# A minibinder against prefoldin subunit 3

The binder covered a surface of prefoldin subunit 3 where helices lie beside a run of β-strands. The helices offered polar and charged side chains next to a hydrophobic patch, and the strands offered backbone edges for pairing. All structures, and all gains, losses and ties described here, were computed, not measured.

Target sequence: MTTTNDSNKSDGMKNSLGIPSAIFLEDVDNFMRQEENQENAEVVLRRLDEQHSKYKFMEMNLFRKKRTLKRQIPDIKTSLDMLKLLKAKQDSEDTVDTQFMLCDDLYVKAKVPPTNKVGLWLGANVMLEYTLQDAEALLSKNLQTATKNLNQLENDLDFLRDQLTTTEVNMARVYNWDVKRRSAEKERSAPTL

Starting binder, 63 residues: QLFLFPLFAREKDGKLYIKFMAFPSESDYKRFLRENGLLDDDDDDDDSPFLVFFVEVEIPLSQ

The binder's third strand paired with target G119 and W121, while its helix lay against W121 and an acidic loop reached toward target R71. Each variant was built on the incumbent, the best design at that point, and compared with it.

## The binder helix and its neighbours

With S25L, F32W and E58D swapped in, the design ended up a far weaker predicted binder. Binder S25 had hydrogen-bonded to target D75, whereas leucine merely packed against D75 and T78. W32 kept the contact with target W121, and D58 lost an already faint one. Binder L2 and F53 also left target M82, so both polar and hydrophobic losses may have contributed.

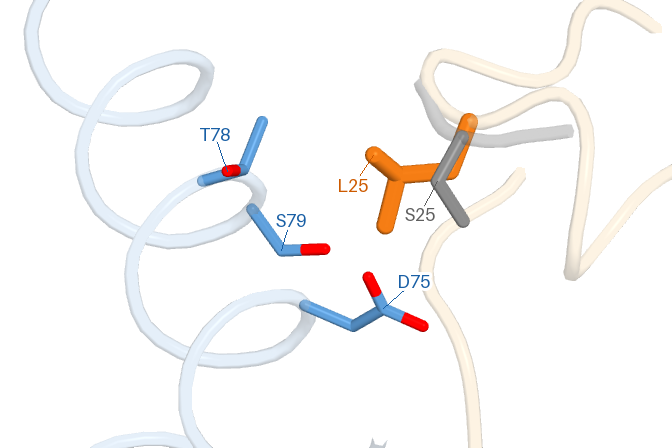
S25L beside target D75, T78 and S79, with the old side chain gray, the new one orange and target residues blue. Throughout, dashed lines are the polar contacts of just the one model drawn; the discussion ignores those that don't recur across predictions.

The predicted outcome for F32Y, E35W and L51F was a loss. Y32 still lay on target W121, but W35 gave up the glutamate's hydrogen bonds to W121 and the A124 backbone. F51 traded target S79, M82 and L83 for Y130, A135, L138 and L139, among others. Its new hydrophobic neighbours apparently did not repay what the variant surrendered.

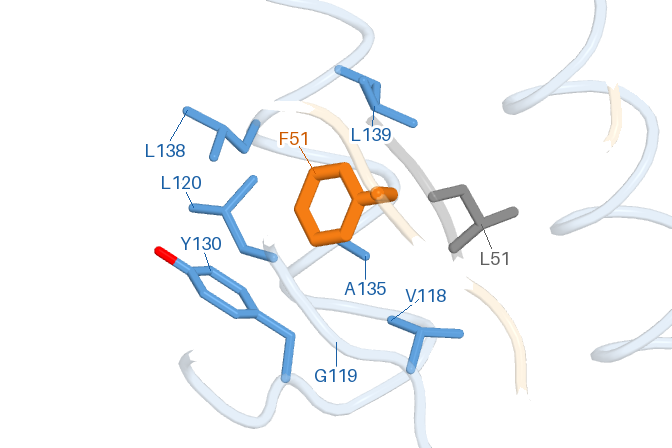
L51F with target V118, G119, L120, Y130, A135, L138 and L139.

Carrying N36D, D46E and F50L, the binder formed a weaker modelled interaction. E46 lost the aspartate's hydrogen bond to target Q72, and D36 only grazed target N125. L50 preserved the backbone pairing with target W121 but offered it no aromatic ring. Binder E35 also lost its bond to target A124, leaving several plausible causes.

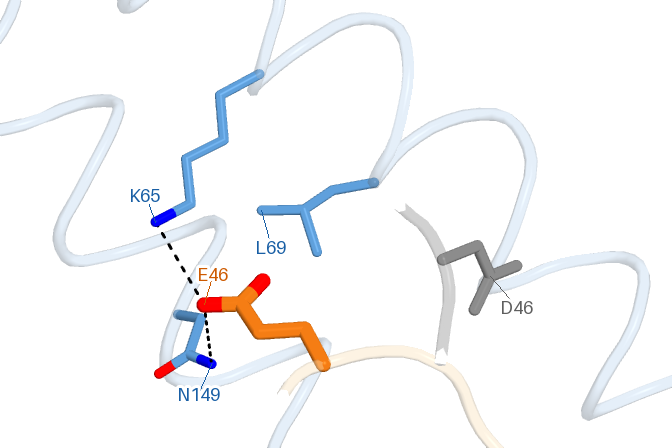
D46E near target K65, L69 and N149, with the old binder superposed on the new pose.

F32M, E35D and V57A were predicted to make a better binder, and this variant became the incumbent. M32 still packed against target W121, and A57 against A110. The shorter D35 kept both hydrogen bonds and added one through its backbone to target N125. Binder N36 and S48 gained bonds to target N125 and Q72. A richer polar network was a reasonable explanation, though no single substitution could be credited.

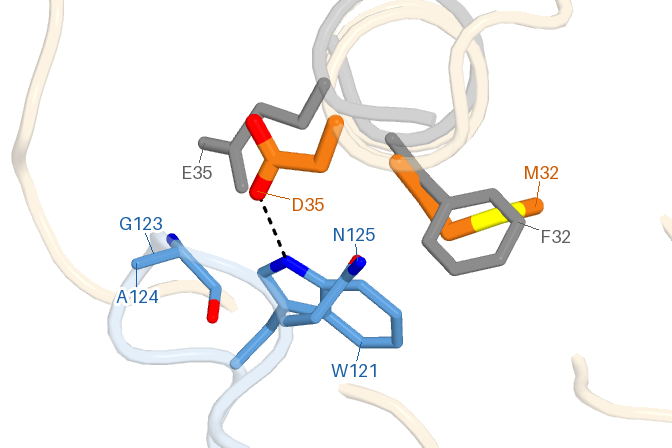
E35D and F32M with target W121, G123, A124 and N125.

## The strand contacts near target F100 and K111

Introducing L4K, E56R and I59K gave a far weaker predicted binder, with no reliable model of the complex. Binder L4 and I59 had rested on target F100 and V108, and E56 had paired through its backbone with K111. Putting charges on two hydrophobic contacts was the likeliest problem.

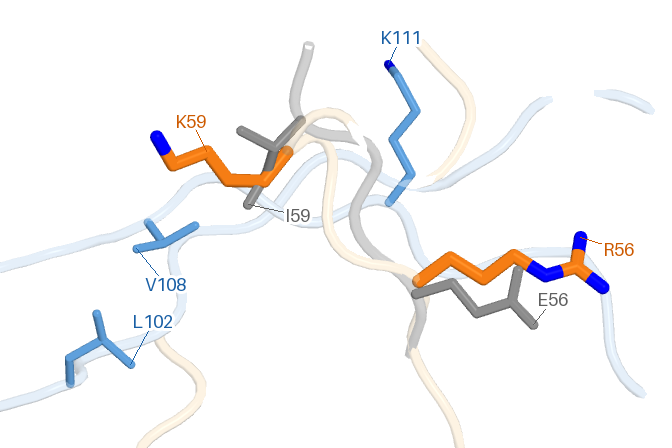
E56R and I59K with target L102, V108 and K111.

For E56K alone, the computed outcome was roughly a wash. The backbone bond to target K111 survived the charge reversal, as one would expect of a main-chain interaction. This suggested that positive charge at 56 had not been the previous variant's main difficulty.

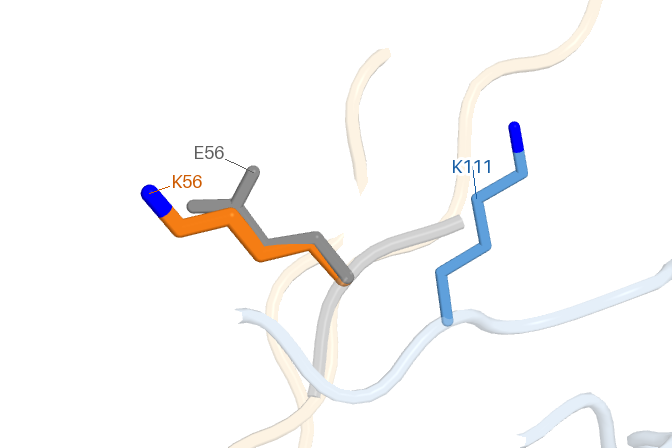
E56K beside target K111.

## Around target W121 and the hydrophobic patch

With L2V, S48F and P49V, the modelled interaction was weaker than the incumbent's. V2 shifted from target T98 to F100, and V49 added L120 to the proline's contacts with L122 and L138. F48 packed against target Q72 and I76 but could not replace the serine's hydrogen bond to Q72. Binder D35 also lost its bond to target A124, so the added packing may have cost too much polar contact.

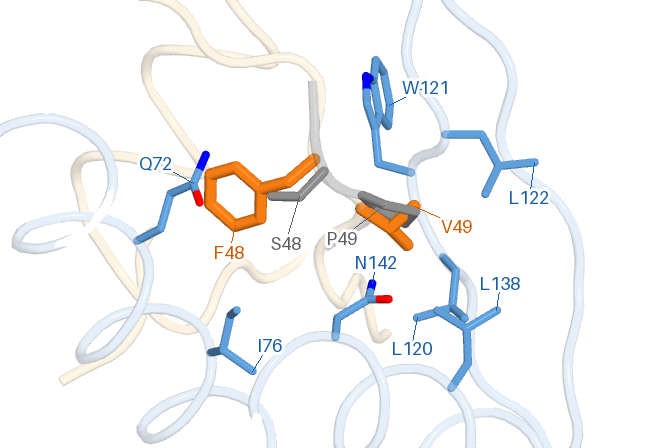
P49V and S48F with target Q72, I76, L120, W121, L122, L138 and N142.

D35F, N36H and V52H were predicted to leave a poorer binder. H52 kept the pairing with target G119 and gained a hydrogen bond to W121. However, F35 and H36 only packed where their predecessors had hydrogen-bonded to target W121, A124 and N125. As with E35W, an aromatic at 35 seemed a poor replacement for a carboxylate.

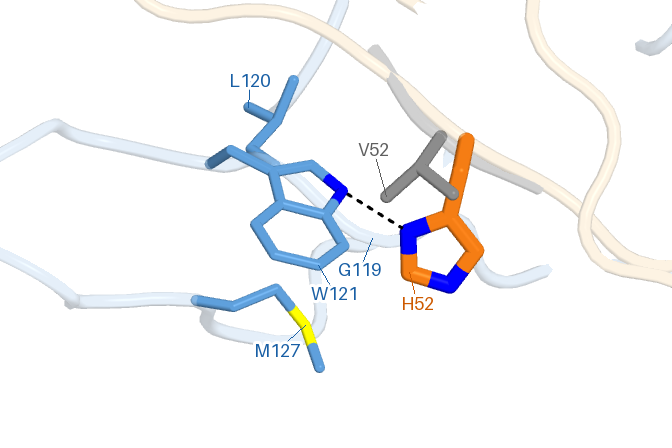
V52H with target G119, L120, W121 and M127.

Swapping in I18F, D47H and L51W made predicted binding far weaker, and the binder could not be placed with confidence. I18 and D47 had scarcely met the target, whereas L51 had nestled among target S79, M82, L83 and V118. Tryptophan was plausibly too large there, although the other substitutions could have contributed.

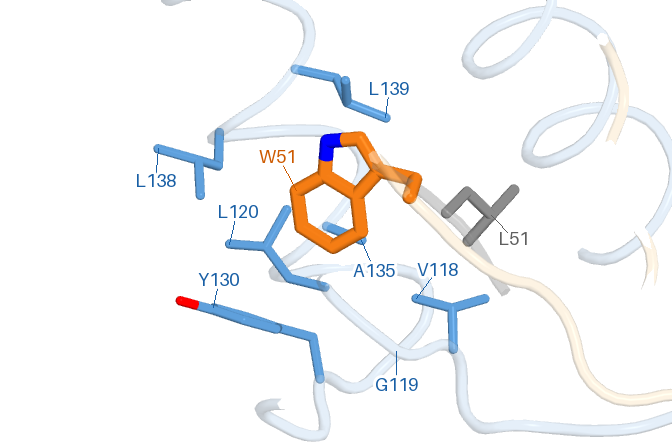
L51W with target V118, G119, L120, Y130, A135, L138 and L139.

The computed result for N36R, P49W and L51R was a large loss, again without a trustworthy pose. Binder N36 had bonded to target N125, and P49 had lain against L122 and L138. Bulk at 49 could have disrupted that fit, while arginine at 51 would have brought charge into a largely hydrophobic site.

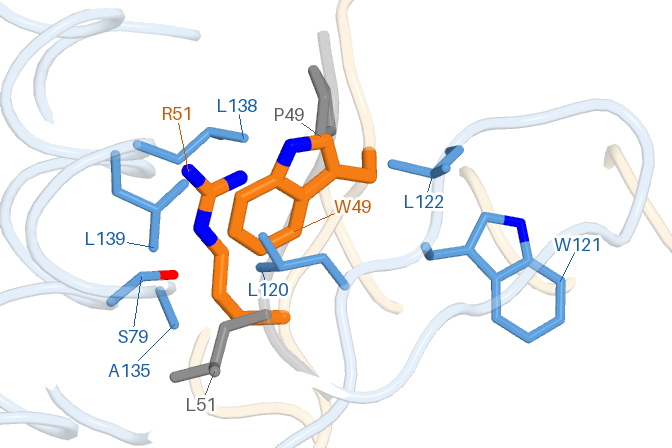
L51R and P49W with target S79, L120, W121, L122, A135, L138 and L139, the variant superposed on the earlier design's pose.

Carrying only F50M, the binder was predicted to hold the target more weakly. Methionine retained both backbone pairing and packing with target W121, yet binder D35 lost its bonds to target A124 and N125. The phenyl ring may have helped organize this corner of the interface.

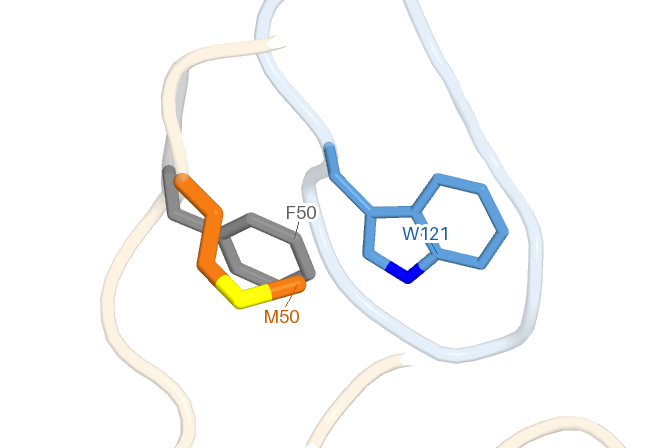
F50M against target W121.

## Along the third strand and out to the loops

V55A was predicted to improve binding and was carried forward. Valine had packed against target A110, K111 and V112, while alanine only brushed the latter two. Binder P6 gained contact with target F100, though D35 lost its bond to N125. The smaller side chain may have let the sheet settle differently, but the contacts did not clearly explain the gain.

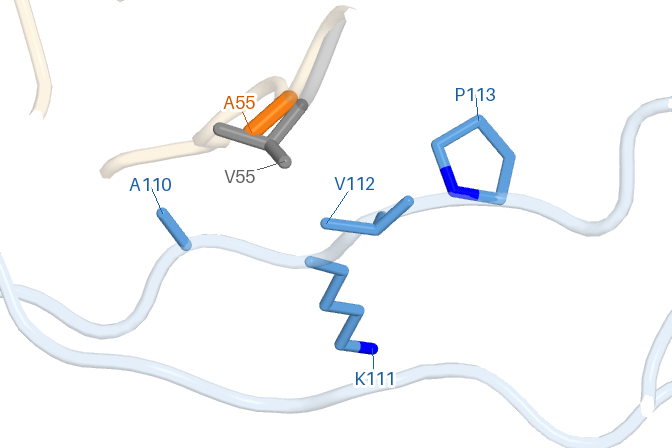
V55A with target A110, K111, V112 and P113.

With F54Y, E56Y and I59V, predicted binding stayed about level with the incumbent. Y56 kept the backbone bond to target K111 and added packing against P113, and V59 remained on V108. Y54, however, largely lost the phenylalanine's contact with target M127, so opposing effects may have cancelled.

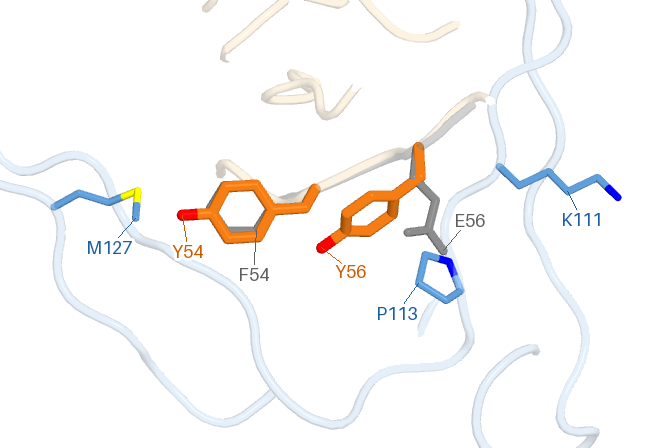
E56Y and F54Y with target K111, P113 and M127.

The modelled outcome for S27G, E56Y and I59V was a gain, making this the incumbent. Y56 again reached target P113, and V59 again met V108. G27 gave up the serine's hydrogen bond to target D75, while binder P24 and S25 gained packing on T78 and D75. Set beside the preceding variant, this implied that glycine helped, that retaining F54 mattered, or both.

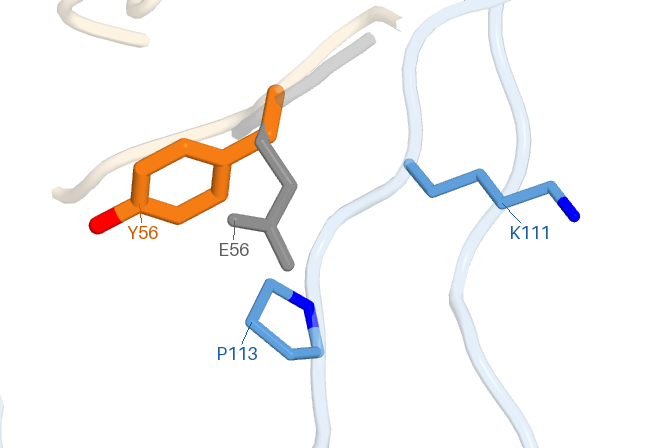
E56Y with target K111 and P113.

With D44E, the computed interaction roughly matched the incumbent's. The longer side chain exchanged packing on target T68 for packing and a salt bridge with R71. An ion pair on a probably exposed, flexible loop may have been worth little.

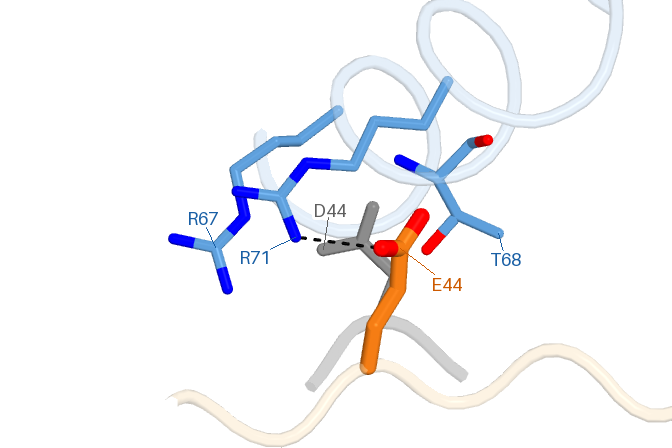
D44E with target R67, T68 and R71.

I18Y, F50H and E58Q were predicted to yield a poorer binder. Y18 gained packing on target L102, while Q58 lost a marginal contact with K109. H50 kept its contacts with target W121, but nearby binder S48, V52 and F53 each lost one. The result fitted a preference for phenylalanine at 50, without isolating it.

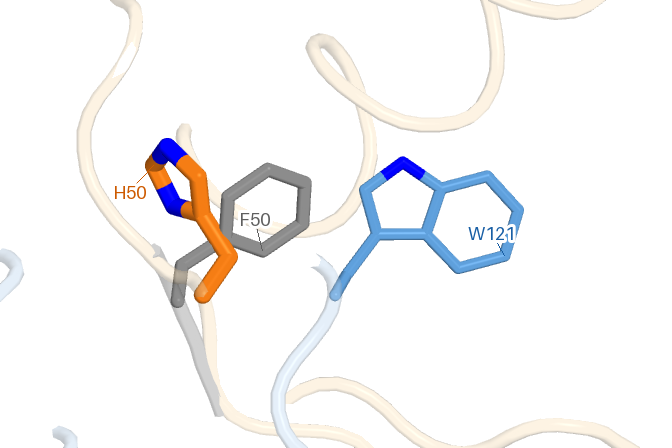
F50H against target W121.

## What this surface wants

The best design carried S27G, F32M, E35D, V55A, E56Y, V57A and I59V. It had a confidently modelled interface and was predicted to bind far better than the starting design.

Its sequence: QLFLFPLFAREKDGKLYIKFMAFPSEGDYKRMLRDNGLLDDDDDDDDSPFLVFFAYAEVPLSQ

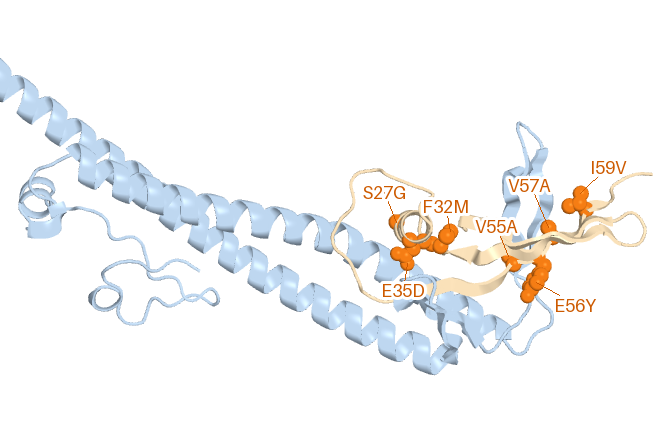
The whole final complex, with the target pale blue, the binder pale orange and side chains that differ from the start as orange spheres.

The predictions favored a binder strand paired with target W121, G119 and K111 through positions 50, 52 and 56. Phenylalanine suited 50, where leucine, methionine and histidine all appeared in weaker variants. Leucine suited the hydrophobic site at 51, and every variant with a bulkier or charged residue there fared worse. Further along, the models favored alanine at 55, accepted alanine at 57 and tyrosine at 56, and supported keeping 4, 54 and 59 hydrophobic.

Around target W121, A124 and N125, the favored combination was methionine at binder position 32, aspartate at 35 and asparagine at 36. Serines at 25 and 48 supplied hydrogen bonds to target D75 and Q72. Although most substitutions were tested in groups, the predictions argued against replacing these polar contacts with large hydrophobic side chains, or placing charges on the hydrophobic contacts.